The target, a PadR family transcriptional regulator from Sulfolobaceae: MKGERMIILRGLLPVFVSFIIYKRGKRARAADIVKDLQCLYGKPIPKSLVFTTLKRLIRYGVVEKETDGNRTFYILNEDGEVFLIRHIEILKNLNVVIQKVIKEMENNG

The starting design, a 75-residue minibinder: NNSIKEYIKAILSLIYILLSIIIDIILYLYIKKNGLGDDDDEEAAGDAVDEIDEAEKILHKFGLDAIYEKLEKLN

Predicted complex (target, then binder):
């Protein structure tokens, strides 16, 4: 298994779903993930998109499935935290430049 | 020099994100094509992941790995 190669990006949905799990204490149910993702997006999202993304995160080794009675929980592990942090940094690289451009347009208008 | 480095990072990050969004689009189209939108079917979700895995490998091989490596070198 090549951990570093497994952390490389596999879509933006995995990053957003990982972020949602992280914010809920690194432990979340699929229904809560669907609700939070729809809130973030601002429109309804197909439930199958969330389930498929969760299965991809499990295949990547960054999310683990846990069953407690009749309830299923999705756990963001330490590799998942690294995955999230690295991809947030990539998003930040873009945002830093975007904010500079916006500020220059506002000041020099 | 730091400003140039930040600009290069932003361009590489944009390309990386755009290429990765292709995977999300493929997933969305697969779900739409197969009528899976509101289903809770775990087997259908597993099949969707298998179908997309091959496209994901191709994108990583030809573009995503190289861009990620360049971003790591700039840090």
């Amino acid at each position: 298994m090549k951990g570093e190669r497994m952390i490389i990006l596999r879509g933006l949905l995995p990053v957003f779903v990982s972020f949602i799990i992280y914010k809920r204490g690194k432990r979340a149910r699929a229904a809560d993930i669907v609700k939070d993702l729809q809130c973030l997006y601002g429109k309804p999202i197909p439930k199958s998109l969330v389930f498929t993304t969760l299965k991809r995160l499990i295949r990547y080794g960054v999310v683990e499935k846990e069953t407690d009675g009749n309830r299923t929980f999705y756990i963001l592990n330490e590799d998942g935290e690294v995955f999230l942090i690295r991809h947030i940094e990539i998003l930040k690289n873009l945002n830093v430049v975007i904010q500079k451009v916006i500020k220059e347009m506002e000041n020099n208008g | 020099n730091n400003s140039i480095k930040e600009y290069i990072k932003a361009i590489l990050s944009l390309i990386y994100i755009l290429l990765s969004i292709i995977i999300d689009i493929i997933l969305y189209l697969y779900i739409k094509k197969n009528g899976l939108g509101d289903d809770d079917d775990e087997e259908a979700a597993g099949d969707a992941v298998d179908e997309i895995d091959e496209a994901e490998k191709i994108l990583h091989k030809f573009g995503l790995d190289a861009i990620y490596e360049k971003l790591e070198k700039l840090n």

The binder's first helix lies across two hydrophobic patches on the target, one formed by Ile90, Leu94 and Val97, the other by Leu13, Leu49 and Thr52. The following loop hydrogen-bonds to target Lys47 and Ser48, the acidic second helix faces target Lys55, Arg59 and Tyr60, and the third helix meets target Arg86 and Ile90. All structures and binding outcomes here are computed predictions, not measurements.

## S13I and A45S

Binder Ser13 hydrogen-bonds to target Asn93 and the Ile90 backbone, while Ala45 rests on target Phe51. This variant is predicted to bind more weakly than the starting design. It has no reliable pose, but isoleucine cannot supply serine's hydroxyl, a plausible cost.

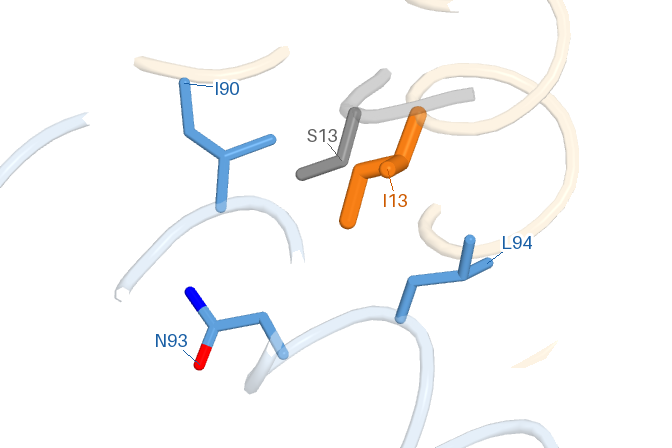
S13I beside target Ile90, Asn93 and Leu94, with the old side chain gray, the new one orange and the target blue. Here and below, any dashes link polar atoms that lie close in one sampled model; the description keeps to bonds found in a majority of the models.

## S13A, I31S and G37N

Binder Ser13 now changes together with Ile31, which touches target Ser48 and Leu49, and Gly37, which pairs with the target's Lys47 backbone. The substitutions are predicted to diminish binding. Their contacts are uncertain, though losing Ser13's hydroxyl or Ile31's hydrophobic bulk could matter.

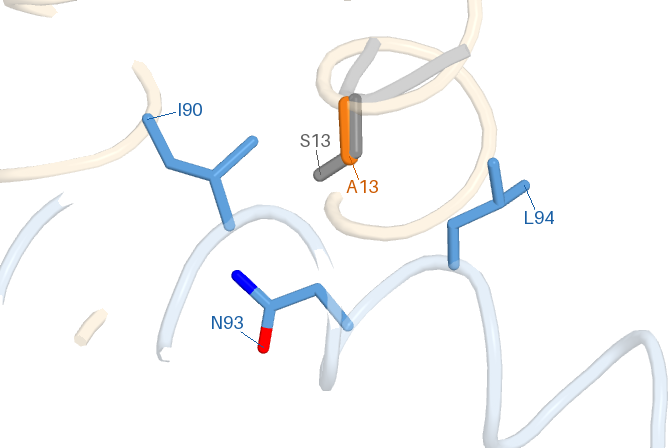
S13A with target Ile90, Asn93 and Leu94.

## I21N, L27F and D65L

Binder Leu27 sits against target Leu49 and Thr52, whereas Ile21 and Asp65 have no consistent partner. A much weaker binder is expected, and no clear pose emerges. Phenylalanine may crowd the site, but its effect cannot be separated from the others.

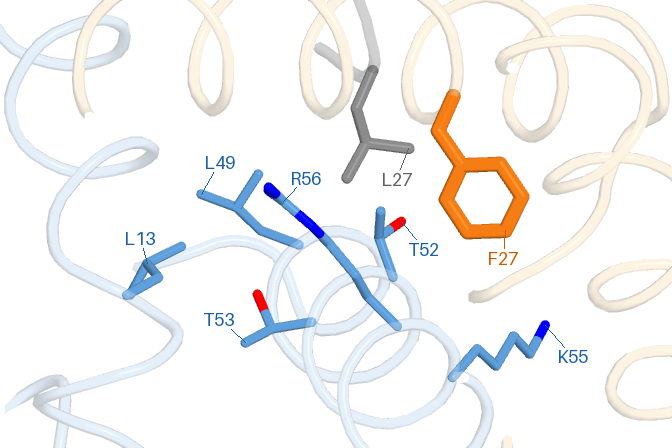
L27F among target Leu13, Leu49, Thr52 and Arg56.

## A45V and E56D

In the binder's second helix, Ala45 touches target Phe51 and Glu56 hydrogen-bonds to target Tyr60. The variant is predicted to bind more tightly and becomes the current lead.

Val45 reaches target Thr52 as well as Phe51, and Asp56 trades Tyr60 for salt bridges with target Arg10 and Arg56. The first helix also gains contacts with target Gly11, Leu12 and Leu94. Fuller packing and better charge pairing may both contribute.

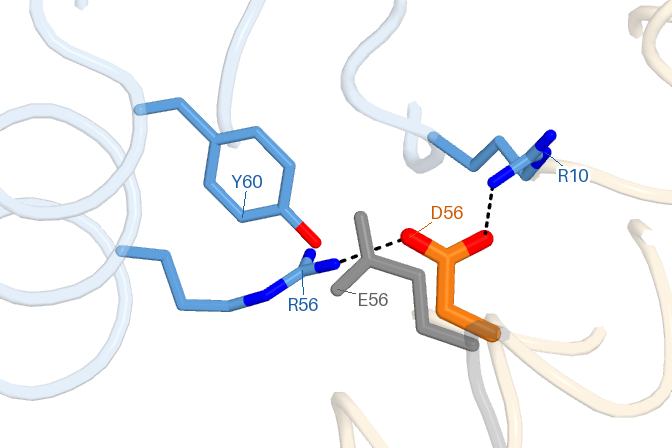
E56D with target Arg10, Arg56 and Tyr60.

## S20K, D56E and L64F

Binder Ser20 lies against target Gly11, Asp56 bridges target Arg10 and Arg56, and Leu64 touches that same Arg10. Predicted binding is weaker than for the current lead.

Lys20 adds hydrogen bonds to target Leu9, Gly11 and His87, and Glu56 keeps the salt bridges. However, Phe64 leaves the target, and binder Ser13 loses its bond to target Ile90. The larger side chains may unseat neighboring contacts.

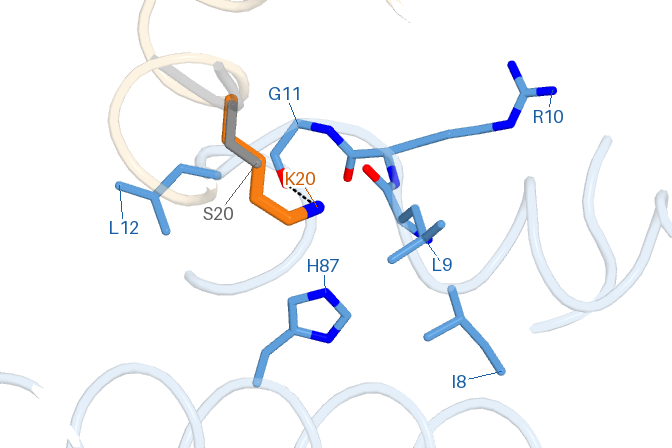
S20K near target Leu9, Gly11 and His87.

## D24Y and I31H

Binder Asp24 hydrogen-bonds to the backbone of target Leu12 and Leu13, and Ile31 covers target Ser48 and Leu49. This pair is predicted to diminish binding sharply, leaving no dependable pose. A compact carboxylate suits backbone NH groups, and tyrosine probably cannot take its place.

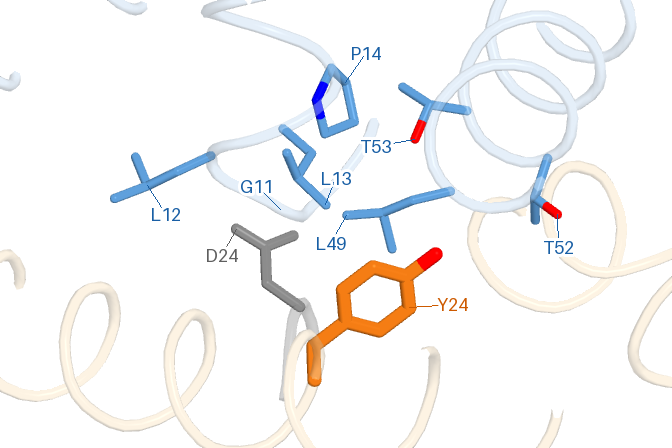
D24Y, overlaid on the earlier pose, beside target Gly11, Leu12 and Leu13.

## D24Y and D56W

The same substitution at binder Asp24 is combined with tryptophan at Asp56, the partner of target Arg10 and Arg56. The variant is expected to be a far weaker binder. Its placement is uncertain, but aromatic rings presumably replace neither the backbone hydrogen bonds nor the salt bridges.

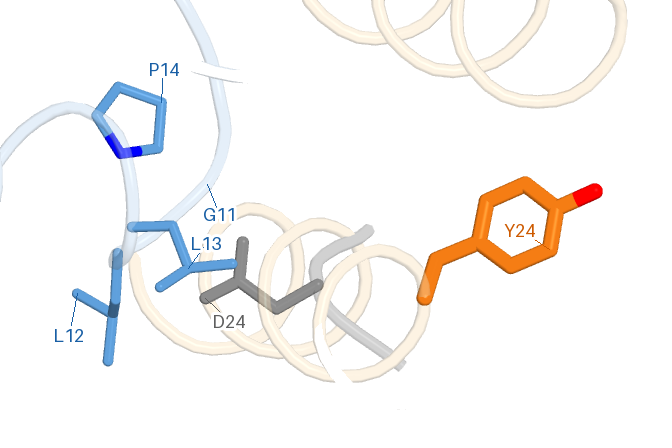
D24Y superimposed on the earlier pose, with target Gly11 through Pro14.

## Y16H and D24Y

Here D24Y accompanies a change to binder Tyr16, which hydrogen-bonds to target His87 and leans on Ile90. Modelled binding is much weaker, with no settled pose. D24Y is the common suspect across these variants, although it is never tested alone.

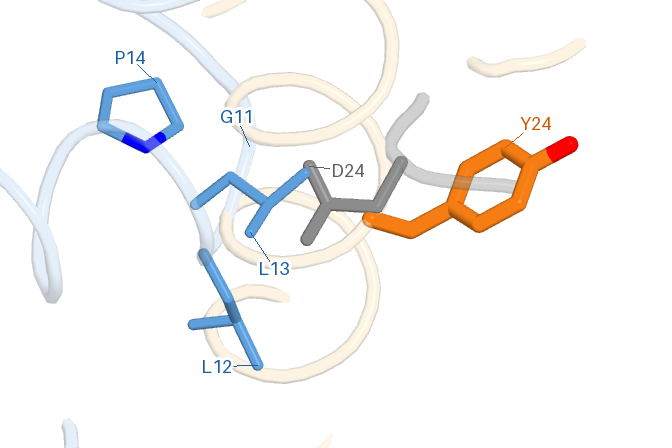
D24Y placed on the earlier pose, near target Leu12, Leu13 and Pro14.

## G37D, I52V and A66E

Binder Gly37 makes backbone hydrogen bonds to target Lys47 and Ser48, Ile52 touches target Arg56, and Ala66 has no regular contact. Together the substitutions are predicted to boost binding, and all three join the current lead.

Asp37 preserves the backbone bonds, adds one to target Ser48 and rests against Pro46. Val52 still touches target Arg56, and Glu66 stays unengaged. A better-seated loop is a likely but unproven explanation.

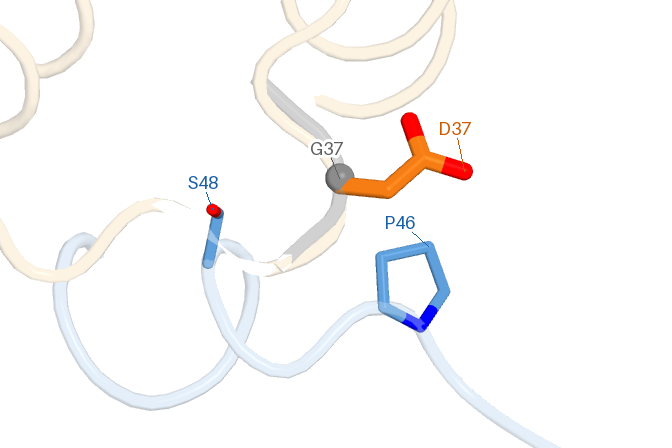
G37D with target Pro46 and Ser48.

## D37Y, D53Q and L64T

Binder Asp37 holds target Pro46 through Ser48, Asp53 pairs with target Arg56 and Arg59, and Leu64 meets target Arg10. The variant is predicted to bind far more weakly and cannot be placed reliably. Neutral glutamine forfeits the salt bridges, and tyrosine may disturb the loop.

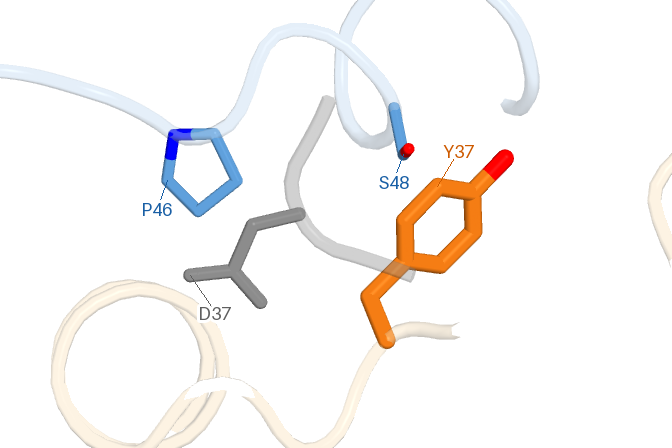
D37Y, overlaid on the earlier pose, beside target Pro46 and Ser48.

## D37A and D65L

Two binder aspartates change: Asp37 in the loop, and Asp65, which by now forms a salt bridge with target Arg10. The expected result is a much weaker binder.

Ala37 still touches target Pro46 but loses its hydrogen bonds, and Leu65 only grazes target Arg10. Since glycine also made backbone bonds at position 37, the loop's shape may matter more there than its charge.

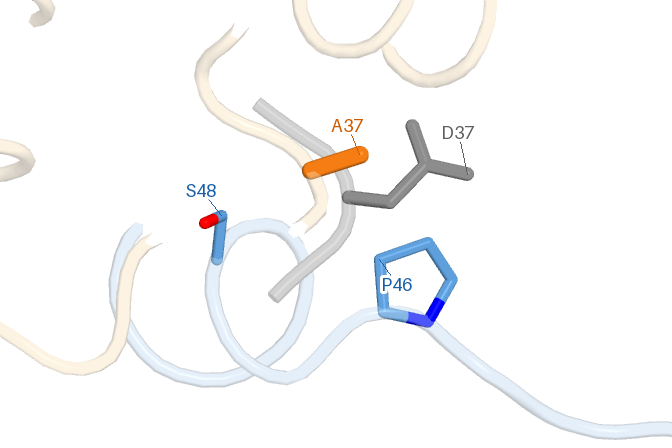
D37A next to target Pro46 and Ser48.

## K9L and D24W

Binder Lys9 lies along target Asn93, and Asp24 holds the backbone of target Leu12 and Leu13. Replacing both is predicted to diminish binding greatly. No trustworthy pose results, but tryptophan probably shares tyrosine's drawbacks at position 24: extra bulk and no carboxylate.

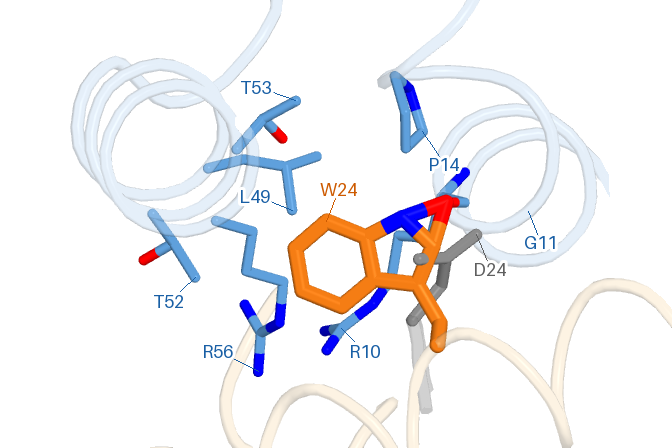
D24W among target Arg10, Gly11, Pro14 and Leu49.

## V45Y and A48Y

Binder Val45 contacts target Phe51, Thr52 and Lys55, while Ala48 just brushes that threonine. The double tyrosine variant is predicted to bind more weakly.

Tyr45 shifts to target Ser48 and Phe51, and Tyr48 adds little. Binder Asp37 loses its backbone pairing with target Lys47 and Ser48, suggesting that the added bulk displaces the loop.

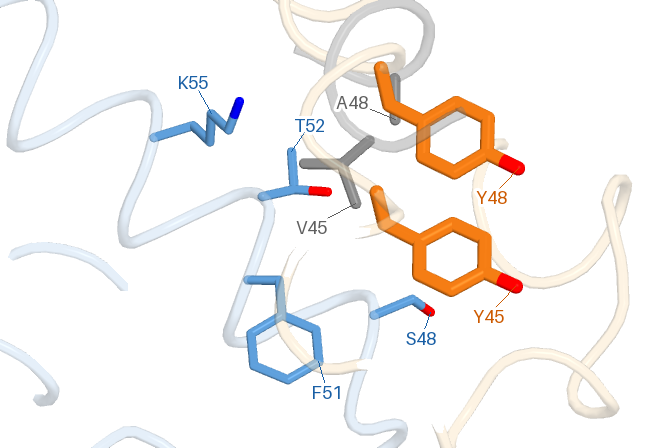
V45Y and A48Y with target Ser48, Phe51, Thr52 and Lys55.

## D24I and I31S

Binder Asp24, bonded to the target backbone, becomes hydrophobic, and Ile31, against target Ser48 and Leu49, becomes polar. Binding is expected to be far weaker, and the pose is unresolved. Each substitution seems to remove the chemistry its surroundings call for.

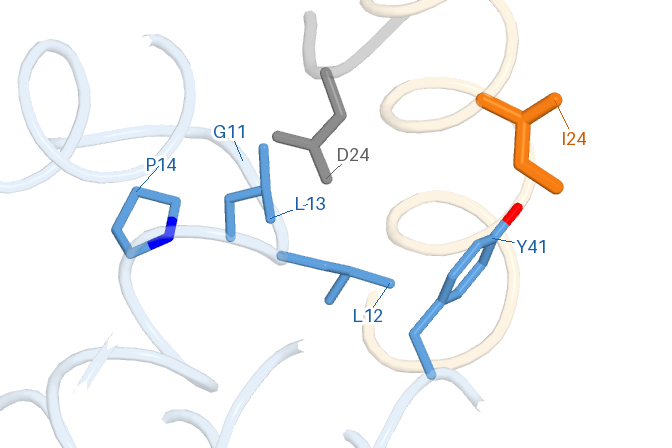
D24I superimposed on the earlier pose, with target Gly11 through Pro14.

## H60K and L64A

Both binder positions lie near target Arg10, which His60 hardly reaches and Leu64 rests against. This variant is predicted to bind much more tightly and takes over as the current lead.

Lys60 remains marginal, Ala64 keeps the arginine contact, and binder Tyr68 gains target Met6. A smaller residue at 64 may let the third helix settle, but the contacts do not explain so large a gain.

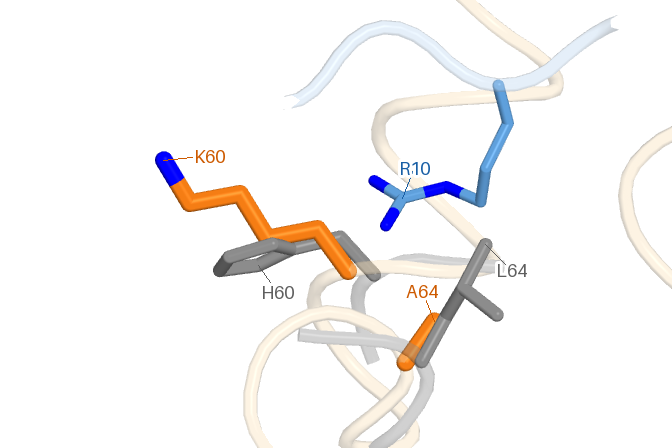
H60K and L64A around target Arg10.

## Y16S and Y68R

Both binder tyrosines cover target His87 and Ile90, and Tyr68 also reaches target Met6 and Ile8. Exchanging them is predicted to diminish binding severely. The new contacts are unclear, but the loss of aromatic packing and of Tyr16's hydrogen bond is a likely cause.

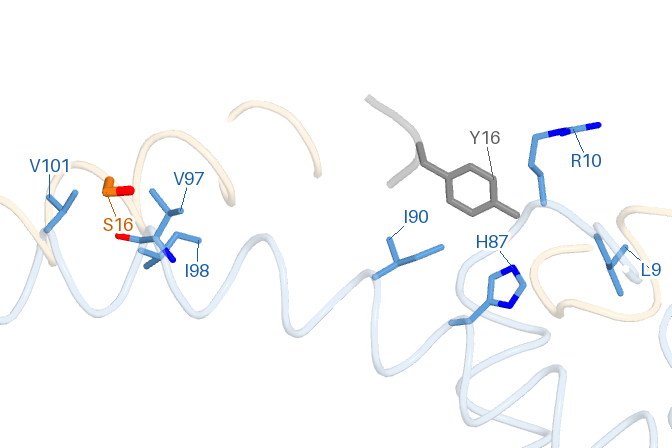
Y16S, overlaid on the earlier pose, near target Arg10, His87 and Ile90.

## S20Y and D37V

Binder Ser20 hydrogen-bonds to the target's Gly11 backbone, and Asp37 pairs with target Lys47 and Ser48. The variant is expected to be a much weaker binder.

Tyr20 contacts target Tyr60 instead, while Val37 retains target Pro46 and a bond to Ser48 but loses the backbone-to-backbone pairing. As with S20K, binder Ser13 loses its bond to target Ile90, hinting that bulk at position 20 shifts the first helix.

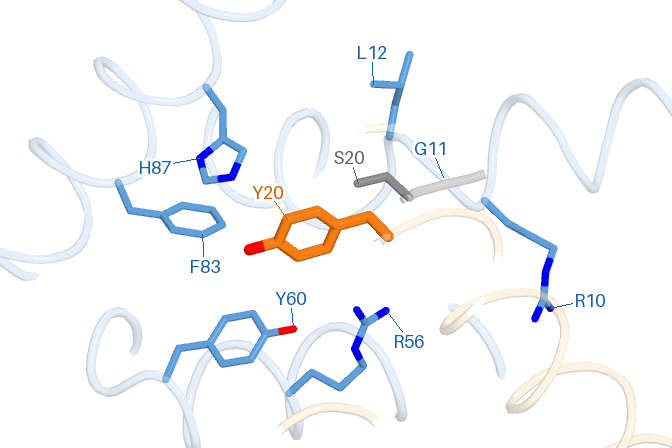
S20Y among target Gly11, Leu12, Tyr60 and His87.

## The final design

The best design carries G37D, A45V, I52V, E56D, H60K, L64A and A66E. Its interface is confidently modelled, and it is predicted to bind far more tightly than the starting design.

Its sequence: NNSIKEYIKAILSLIYILLSIIIDIILYLYIKKNGLDDDDDEEAVGDAVDEVDEADKILKKFGADEIYEKLEKLN

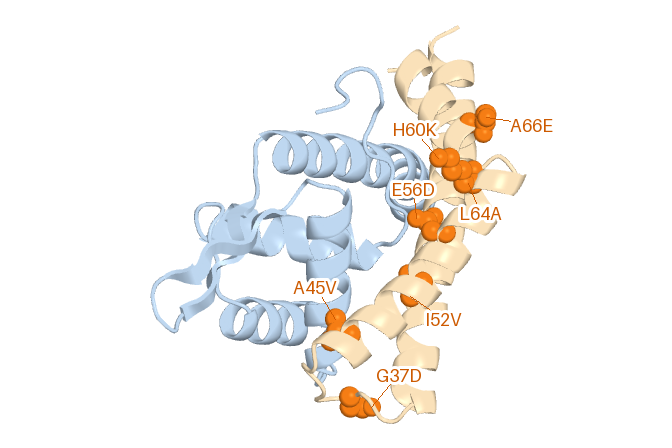
The final complex, with the target pale blue, the binder pale orange and the substituted side chains as orange spheres.

## What the target wants

The predictions favor a binder that hydrogen-bonds to the target's backbone through compact polar groups: Ser13 to target Ile90, Ser20 to target Gly11, Asp24 to target Leu12 and Leu13, and the backbone of Asp37 to target Lys47 and Ser48. They also favor aspartates at binder positions 53, 56 and 65, facing the target's Arg10, Arg56 and Arg59.

For packing, the preferred binder keeps Tyr16 and Tyr68 over target His87 and Ile90, and aliphatic Leu27, Ile31 and Val45 along target Leu49, Phe51 and Thr52. Alanine suffices at binder position 64.

Since the substitutions come in groups, these preferences are inferences. The predictions argue against replacing binder Asp24 or Ser13, adding bulk at position 20, putting aromatic rings at 27, 37 or 45, and removing the acids that meet the target's arginines.